# Reshaping a minibinder against a glyoxalase-family protein

A lone phenylalanine sits among the strands of this binding site, with isoleucines and charged residues nearby and a serine-rich loop alongside. The target is a glyoxalase/bleomycin resistance/extradiol dioxygenase family protein from Rhodobacterales, and the binder is a helical miniprotein of 75 residues.

Target sequence: MSDQNAPNPTPELSPDSAPALRPEGVLEAALYAPDLDAAEAFYGGVLNLEKITRINDRHVFYRVSDTVLLIFNPNRTVEGSSNPDLPVPPHGSEGQGHVCFRATAAQLSAWVERLTAAGHPVEADFHWPNGARSIYVRDPAGNSVEFAEPRLWFPDA

Starting binder: GAIERLRDALEAGDLKGSSDAVEEIVDEGNTGDLPTTEELRQRHRDDAILSMVVAQLINFLMEQKEEQEAAARSQ

Predicted starting complex, target first:
């Protein structure tokens, strides 16, 4: 009997072997901002992200290619969902978050110009030792927003 | 109204229209004739992002209903 012709099964977990199970990617990134009008002017306006949905002062969500950026008002997510069919747990974070968007070298130069013209000064703009460039700005809530070349982490290999 | 516009936008696959209609529904406080959980499951097979737009609305309106009922009991 040969089960090697079938798709590989989920690896069996045991104390004597390393588990093969691991997450395959980041589907969502979350940031917190109490002023969602200001957040929308930045993420929907200046960054031109496609808005998925906004619920008054609770949250606004954006599509970023195949990832979803979730902007929550931390004052509104402390209680979680009362819907037993969709029971999203409570969450919230205080302080400044961080997100990094992918950008080519040409796009980084364009972002510096657009962000500066929109009144969001570049806080840092430099090249890492491997030559990749990063730029940093603040969103209206003080979150650290970076744009960086993918080779920062994943050089052509 | 806004609910009819939501249903029309969902049928058309129109994300911006759906998002705008949701904002109007929330601002007006209209809770009549909203898409059901079953309609949401059907739409998920057709367009997952639009299904999630409706799911967020349903969860929020349920939160609002619970808050209104709790306030009424405290009187």
């Amino acid at each position: 009997m040969s089960d090697q012709n079938a798709p590989n099964p989920t690896p069996e977990l045991s104390p004597d072997s390393a588990p093969a199970l691991r997450p395959e990617g980041v589907l969502e990134a979350a940031l917190y901002a109490p002023d969602l009008d200001a957040a929308e002017a930045f993420y929907g306006g200046v960054l031109n992200l496609e808005k998925i949905t906004r619920i008054n002062d609770r949250h606004v969500f954006y599509r970023v290619s195949d990832t979803v950026l979730l902007i929550f008002n931390p004052n509104r997510t402390v209680e979680g969902s009362s819907n037993p069919d969709l029971p999203v747990p409570p969450h919230g974070s205080e302080g400044q978050g961080h997100v990094c968007f992918r950008a080519t070298a040409a796009q980084l130069s364009a972002w510096v110009e657009r962000l500066t013209a929109a009144g969001h000064p570049v806080e840092a703009d430099f090249h890492w030792p491997n030559g990749a460039r990063s730029i940093y700005v603040r969103d209206p809530a003080g979150n650290s927003v970076e744009f960086a070349e993918p080779r920062l982490w994943f050089p052509d290999a | 109204g806004a609910i009819e516009r939501l249903r029309d936008a969902l049928e058309a696959g129109d994300l911006k229209g759906s998002s705008d209609a949701v904002e109007e529904i929330v601002d007006e406080g209209n809770t009549g004739d909203l898409p059901t959980t079953e309609e949401l499951r059907q739409r998920h097979r057709d367009d997952a992002i639009l299904s999630m737009v409706v799911a967020q609305l349903i969860n929020f309106l349920m939160e609002q209903k619970e808050e209104q009922e709790a306030a009424a009991r405290s009187q």

Every structure here is computed, and every verdict on binding comes from a predicted interface, with nothing measured.

The binder's second helix meets the target's stretch from Glu50 to Asn56. Its fourth helix lies across the target's strands, including that phenylalanine, Phe61, and reaches the loop from Gly80 to Val88. All substitutions are in the binder. Each candidate is built on and compared with the baseline, the best design so far.

## Phenylalanine in place of Leu15, threonine in place of Ser19, tryptophan in place of Glu63

Leu15 rests against the target's Glu50 and Ile52, Ser19 grazes the adjoining strand, and Glu63 forms a salt bridge with the target's Arg58. Is this candidate likely to gain or lose affinity?

It is predicted to lose a great deal, and the baseline stands. No reliable pose emerges. Added bulk may crowd the interface, but no single substitution can be blamed.

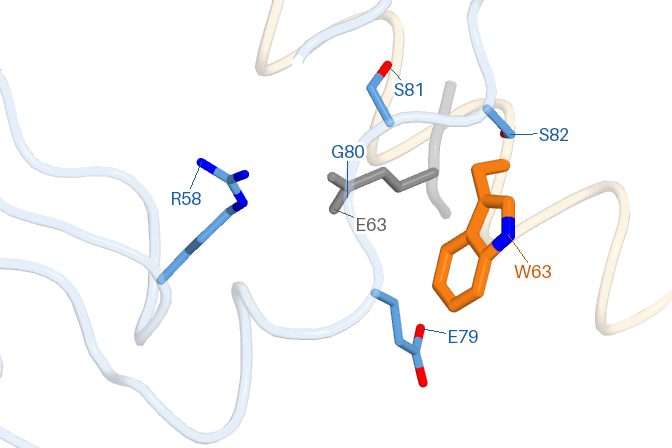
Tryptophan in place of Glu63 near the target's Arg58 and Ser82, with the old side chain gray, the new one orange and target residues blue. Only one of the repeated predictions is pictured each time, with dashes for its possible hydrogen bonds; the discussion ignores those that don't recur across predictions.

## Tyrosine in place of Met62

Met62, on the fourth helix, touches the target's loop at Asn83. Does tyrosine improve binding, or is it a liability?

It improves predicted binding and enters the baseline. The ring reaches both Asn83 and Pro84 of the target, and the binder's Glu63 gains a salt bridge to the target's Arg76. Aromatic rings often sit well against proline, which may explain the gain.

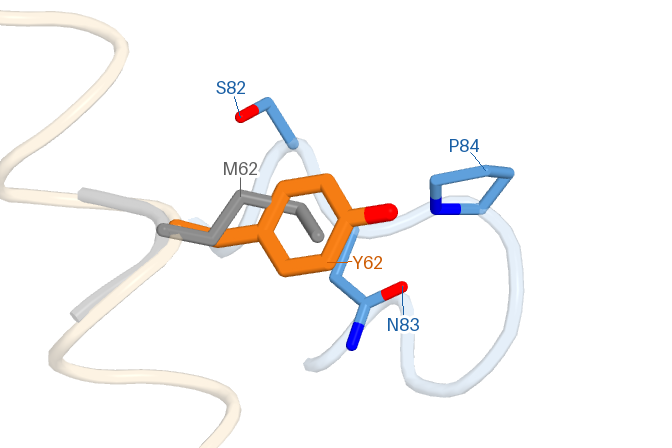
Tyrosine in place of Met62, beside the target's Ser82, Asn83 and Pro84.

## Phenylalanine in place of Glu23, tyrosine in place of Phe60, aspartate in place of Glu63

Glu23 pairs with the target's Lys51 and leans on its Arg54. Phe60 covers the target's Ile55, and Glu63 bridges its Arg58 and Arg76. What happens to binding?

It likely falls sharply, so the baseline stays. Tyr60 adds a hydrogen bond to the target's Asn56 and Asp63 bonds to its Ser82, but Phe23 finds no lasting partner. The lost salt bridges may outweigh the new bonds.

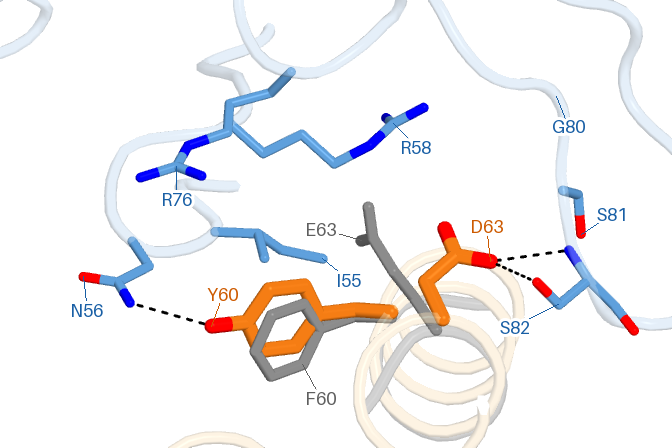
Aspartate in place of Glu63 and tyrosine in place of Phe60, near the target's Ile55, Asn56 and Ser82.

## Tyrosine in place of Leu57, leucine in place of Asn59

Leu57 only brushes the target's Ile55. Asn59 hydrogen-bonds to the target's Ser81, Asn83 and Leu86 backbone. Is the pair deleterious or advantageous?

It is predicted to be severely deleterious and is dropped. The binder no longer docks convincingly. Leucine cannot make the amide's hydrogen bonds, a plausible cause, though the bulky tyrosine could contribute.

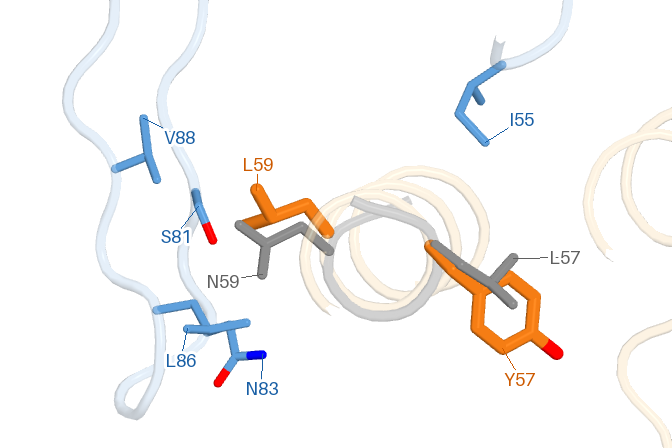
Leucine in place of Asn59 and tyrosine in place of Leu57, near the target's Ile55, Ser81, Asn83 and Leu86.

## Methionine in place of Leu15

Leu15, on the second helix, contacts the target's Glu50 and Ile52. How does methionine compare with the baseline?

It probably underperforms in the model and is set aside. Met15 keeps the target's Ile52 but loses Glu50, and new contacts elsewhere do not compensate. Leucine's branched shape may fit this edge better than a flexible chain.

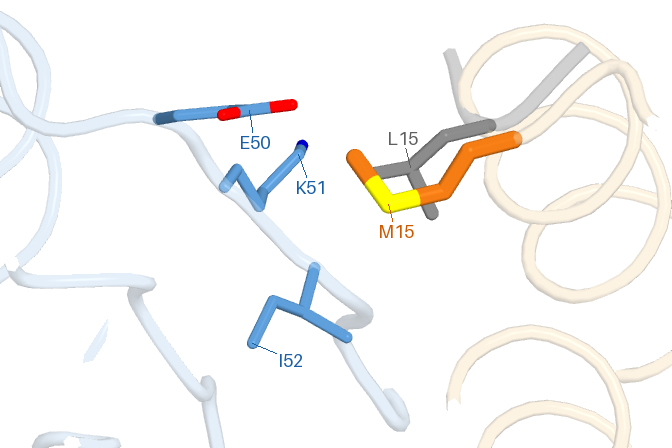
Methionine in place of Leu15, beside the target's Glu50, Lys51 and Ile52.

## Alanine in place of Val26, proline in place of Tyr62, phenylalanine in place of Glu66

Val26 touches the target's Asn56, Tyr62 lies on its Asn83 and Pro84, and Glu66 skims its Ser82. Which binds more tightly, candidate or baseline?

The baseline does, by prediction, and is kept. Ala26 makes a backbone hydrogen bond to the target's Asn56, but neither Pro62 nor Phe66 holds a contact. Proline removes the aromatic ring and may also distort the helix.

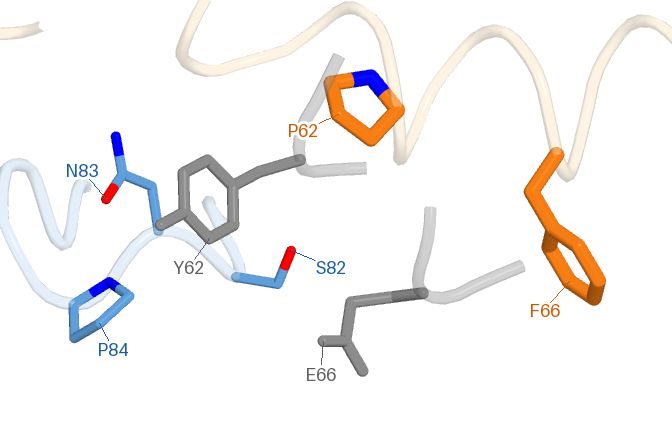
Proline in place of Tyr62 and phenylalanine in place of Glu66, near the target's Ser82, Asn83 and Pro84.

## Glutamine in place of Ile49

Ile49, on the fourth helix, sits against the target's Ile52 and Arg63. Is affinity likely to rise or fall?

Predicted affinity roughly holds, and the baseline is unchanged. Gln49 hardly reaches either partner, while the binder's Gln56 gains contacts with the target's Ile55 and His59. Packing at position 49 seems dispensable, or is offset by that adjustment.

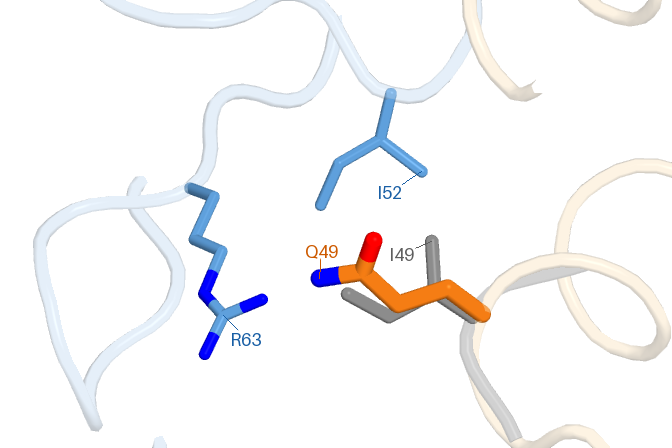
Glutamine in place of Ile49, near the target's Ile52 and Arg63.

## Isoleucine in place of Gln56

Gln56 spans the target's Thr53, His59 and Phe61. Does isoleucine help or hinder?

It is a predicted liability and is discarded. Of those partners, Ile56 keeps only Phe61. This partly polar patch probably suits glutamine's reach and amide better than a short, branched hydrocarbon.

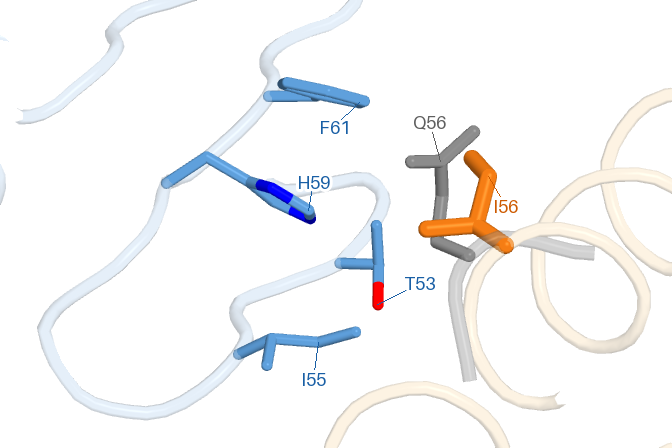
Isoleucine in place of Gln56, near the target's Thr53, His59 and Phe61.

## Leucine in place of Tyr62

Tyr62 covers the target's Asn83 and Pro84. What does leucine do to binding?

Modelled binding drops steeply, and tyrosine stays. No dependable pose is found. Hydrophobicity alone seems insufficient: leucine has neither tyrosine's flat face nor methionine's flexible reach.

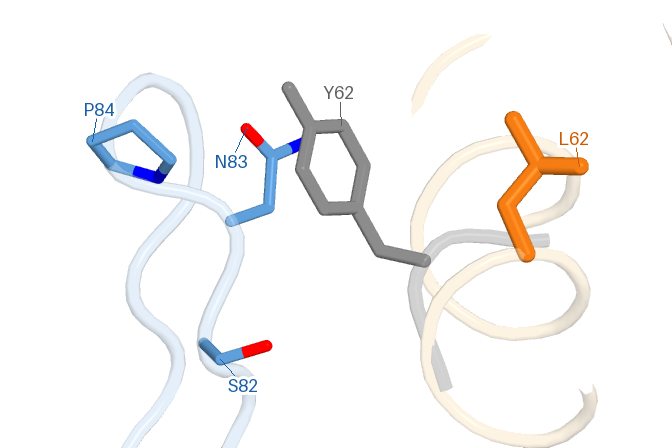
Leucine in place of Tyr62, laid onto the earlier design's pose beside the target's Asn83 and Pro84.

## Alanine in place of Glu23, leucine in place of Ile58, glycine in place of Asn59

Glu23 pairs with the target's Lys51, Ile58 grazes its Asn83, and Asn59 bonds into the same loop. Are these substitutions harmful or beneficial?

They are predicted to be harmful and are not kept. Ala23 and Leu58 make no lasting contact, and Gly59 scarcely meets the target's Asn83. Polar links vanish on both helices, and either loss could be responsible.

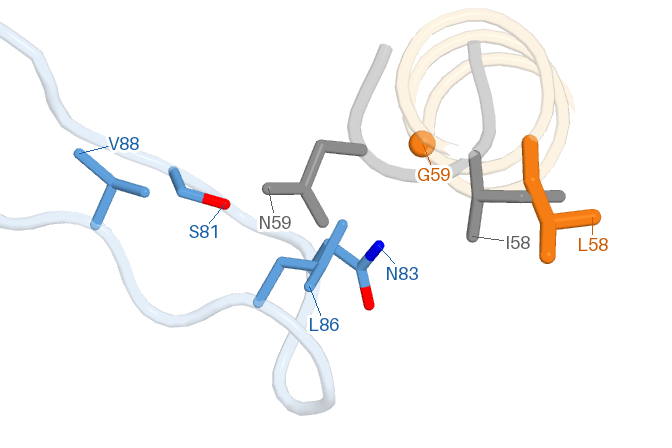
Glycine in place of Asn59 and leucine in place of Ile58, near the target's Ser81, Asn83 and Leu86.

## Alanine in place of Leu15, aspartate in place of Glu23

Leu15 meets the target's Glu50 and Ile52, while Glu23 engages its Lys51 and Arg54. How does this candidate measure up?

It probably falls short in the model, leaving the baseline in place. Asp23 retains the salt bridge but loses the target's Arg54, and Ala15 only brushes its Glu50. Shortening both side chains likely thins the packing along this strand.

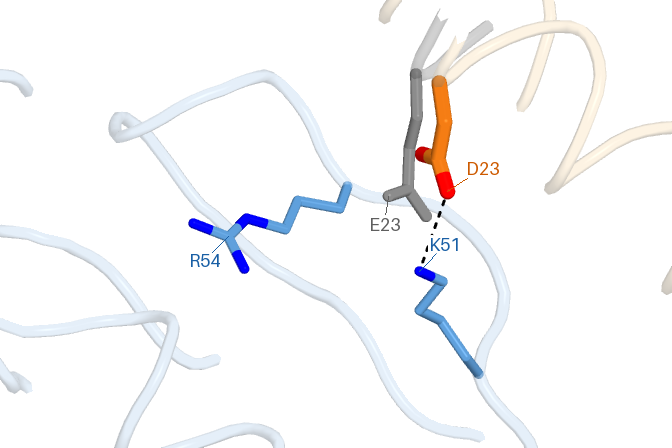
Aspartate in place of Glu23, beside the target's Lys51 and Arg54.

## Lysine in place of Glu38, aspartate in place of Glu63

Glu38, on the third helix, has no regular partner. Glu63 bridges the target's Arg58 and Arg76. Does candidate or baseline bind more tightly?

The candidate is predicted to, and it becomes the baseline. Asp63 trades its salt bridges for hydrogen bonds to the side chain and backbone of the target's Ser82. Lys38 lies at the fringe of the target's Asp85, where a positive charge may be welcome. Either could help, and Asp63's earlier appearance in a poor candidate shows how companions can obscure a substitution's effect.

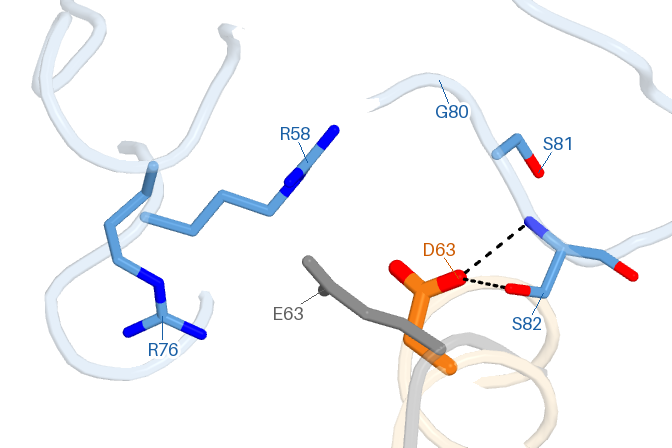
Aspartate in place of Glu63, near the target's Arg58, Arg76 and Ser82.

## Alanine in place of Lys38

Lys38 makes only glancing contact with the target's Asp85. Is alanine likely to gain or lose affinity?

It is expected to lose affinity, so lysine remains. Ala38 has no stable contact. Such a faint touch explains little, but attraction between opposite charges can act without close packing.

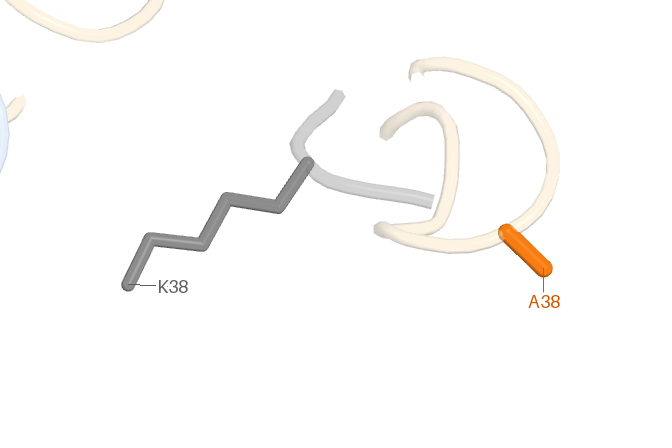
Alanine in place of Lys38, with the old binder laid onto the new pose and no target residue close enough to draw.

## Tyrosine in place of Leu15, arginine in place of Glu23, isoleucine in place of Phe60

Leu15 contacts the target's Glu50 and Ile52, Glu23 its Lys51 and Arg54, and Phe60 its Ile55. Is this set an improvement or a liability?

It is a serious predicted liability and is dropped. No trustworthy pose remains. Arginine would face positive target residues, so repulsion is plausible, although both packing changes may also hurt.

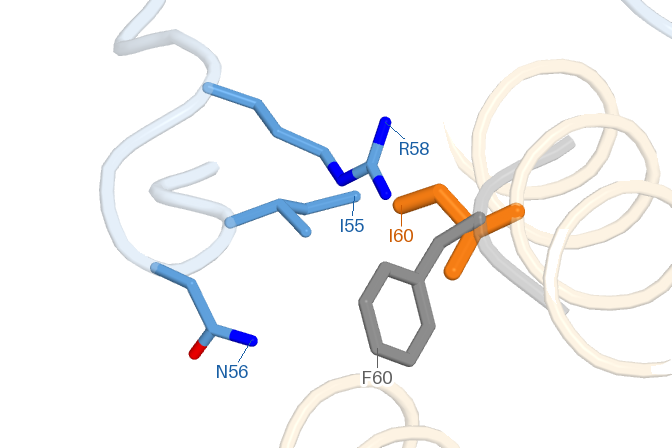
Isoleucine in place of Phe60, near the target's Ile55, Asn56 and Arg58.

## Aspartate in place of Ser19, leucine in place of Arg41, valine in place of Ile58

Ser19 skims the target from Lys51 to Arg54, Arg41 has no consistent partner, and Ile58 brushes the target's Asn83. What happens to binding?

Predicted binding goes up, and all three enter the baseline. Asp19 forms a salt bridge with the target's Lys51, rests on its Ile52 and Thr53, and hydrogen-bonds to Thr53 and the Arg54 backbone. Leu41 and Val58 only graze the target's loop. The contacts point toward aspartate, but no candidate isolates it.

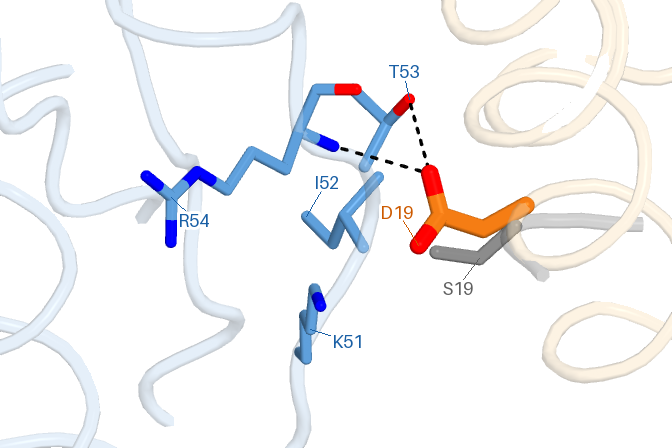
Aspartate in place of Ser19, beside the target's Lys51, Ile52, Thr53 and Arg54.

## Tyrosine in place of Leu41

Leu41, on the third helix, just reaches the target's Leu86. Is tyrosine deleterious or advantageous?

It is predicted to be neutral, and leucine stays. Tyr41 sits more fully against the target's Leu86, but the binder's Glu67 now approaches the target's like-charged Glu79. The effects may cancel, or this peripheral contact may matter little.

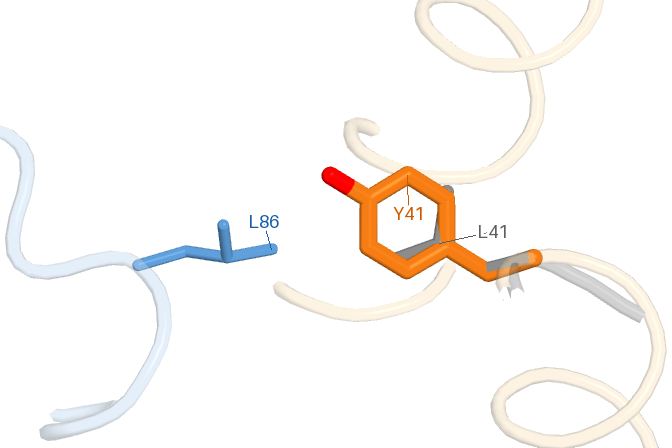
Tyrosine in place of Leu41, beside the target's Leu86.

## Glutamate in place of Gln42, methionine in place of Tyr62, glutamate in place of Asp63

Gln42 has no settled contact. Tyr62 lies along the target's Ser82, Asn83 and Pro84, and Asp63 bonds to its Ser81 and Ser82. How does the candidate fare against the baseline?

It probably underperforms in the model and is not adopted. Glu42 remains unengaged, Met62 keeps only the target's Asn83, and Glu63 loses the serines and nears its negative Glu79. A looser hold on the loop is the likely cause.

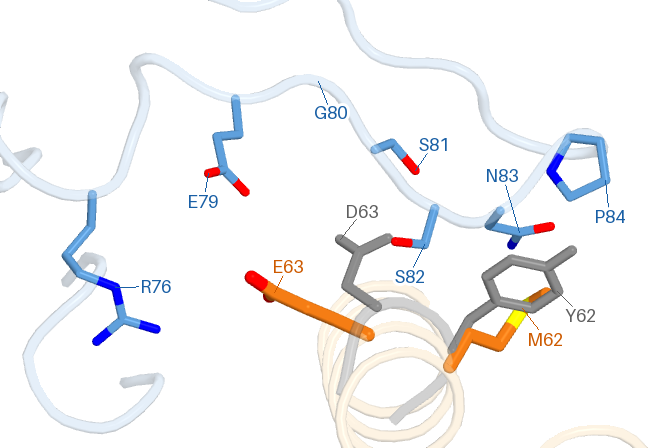
Glutamate in place of Asp63 and methionine in place of Tyr62, near the target's Glu79, Ser82, Asn83 and Pro84.

## Serine in place of Leu57

Leu57, on the fourth helix, lightly touches the target's Ile55. Which binds more tightly, the serine candidate or the baseline?

The prediction favors the baseline, which stays. Ser57 makes the same light touch, so direct contacts do not explain the loss. The binder's Asp19 slips off the target's Ile52 and its Asp63 off the target's Ser81, hinting that leucine helps position the helices.

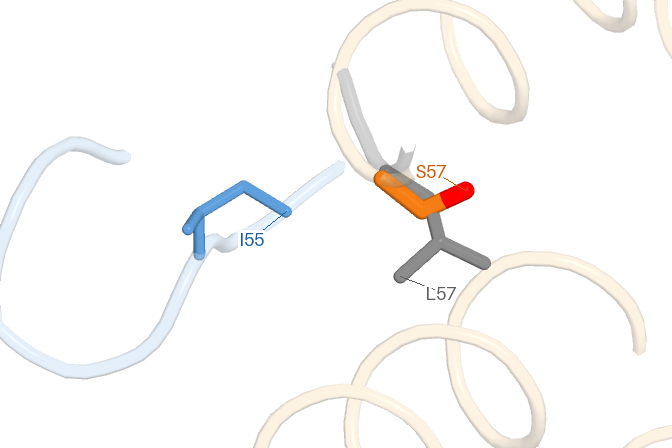
Serine in place of Leu57, near the target's Ile55.

## Isoleucine in place of Lys38, tyrosine in place of Val53

Lys38 borders the target's Asp85, and Val53 nestles against its Ile52 and Thr53. Is affinity likely to be gained or lost?

A large loss is predicted, and the baseline stands. Ile38 holds no contact. Tyr53 keeps valine's partners, but the binder's Leu15 and Asp19 lose the target's Ile52, and Asp19 loses its salt bridge. The ring may wedge the second helix away, compounding the removal of lysine.

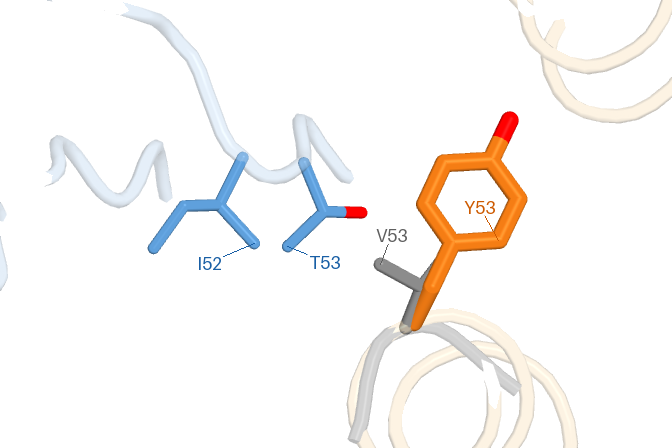
Tyrosine in place of Val53, beside the target's Ile52 and Thr53.

## The resulting design

The best design overall is the one formed when Asp19, Leu41 and Val58 join the earlier Tyr62, Lys38 and Asp63. It is predicted to bind far better than the starting design, with a confidently modelled interface.

Final binder: GAIERLRDALEAGDLKGSDDAVEEIVDEGNTGDLPTTKELLQRHRDDAILSMVVAQLVNFLYDQKEEQEAAARSQ

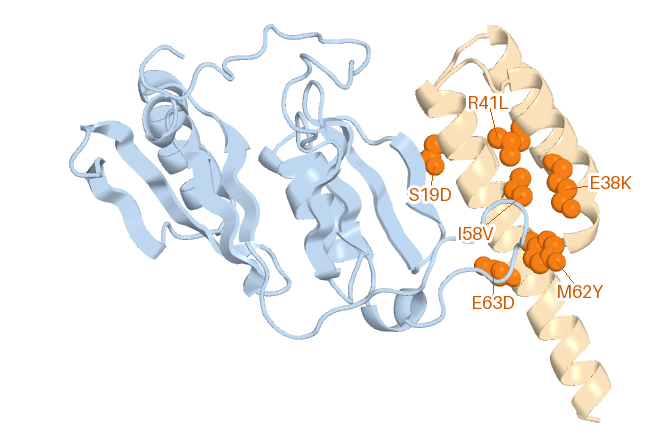
The whole final complex, with the target pale blue, the binder pale orange and side chains that differ from the start as orange spheres.

## What this target wants

Along the target's stretch from Lys51 to Arg54, the predictions favor acidic binder residues, Asp19 and Glu23, with moderately sized hydrophobic ones, Leu15 and Val53, against the target's Ile52. Further across the strands, they favor keeping the binder's Gln56 over the target's His59 and Phe61, and its Phe60 on the target's Ile55.

At the target's loop, they favor an aromatic Tyr62 against Pro84, flanked by the short hydrogen-bonding side chains of the binder's Asn59 and Asp63. The binder's Lys38 and Leu57 appear worth keeping despite their faint contacts, while positions 41 and 49 tolerate the changes tried.

The predictions disfavor aliphatic replacements at binder positions 56 and 62. With less certainty, because these changes came in combinations, they also disfavor large rings at 15 or 53, removing the negative charge at 23, and losing the amide at 59.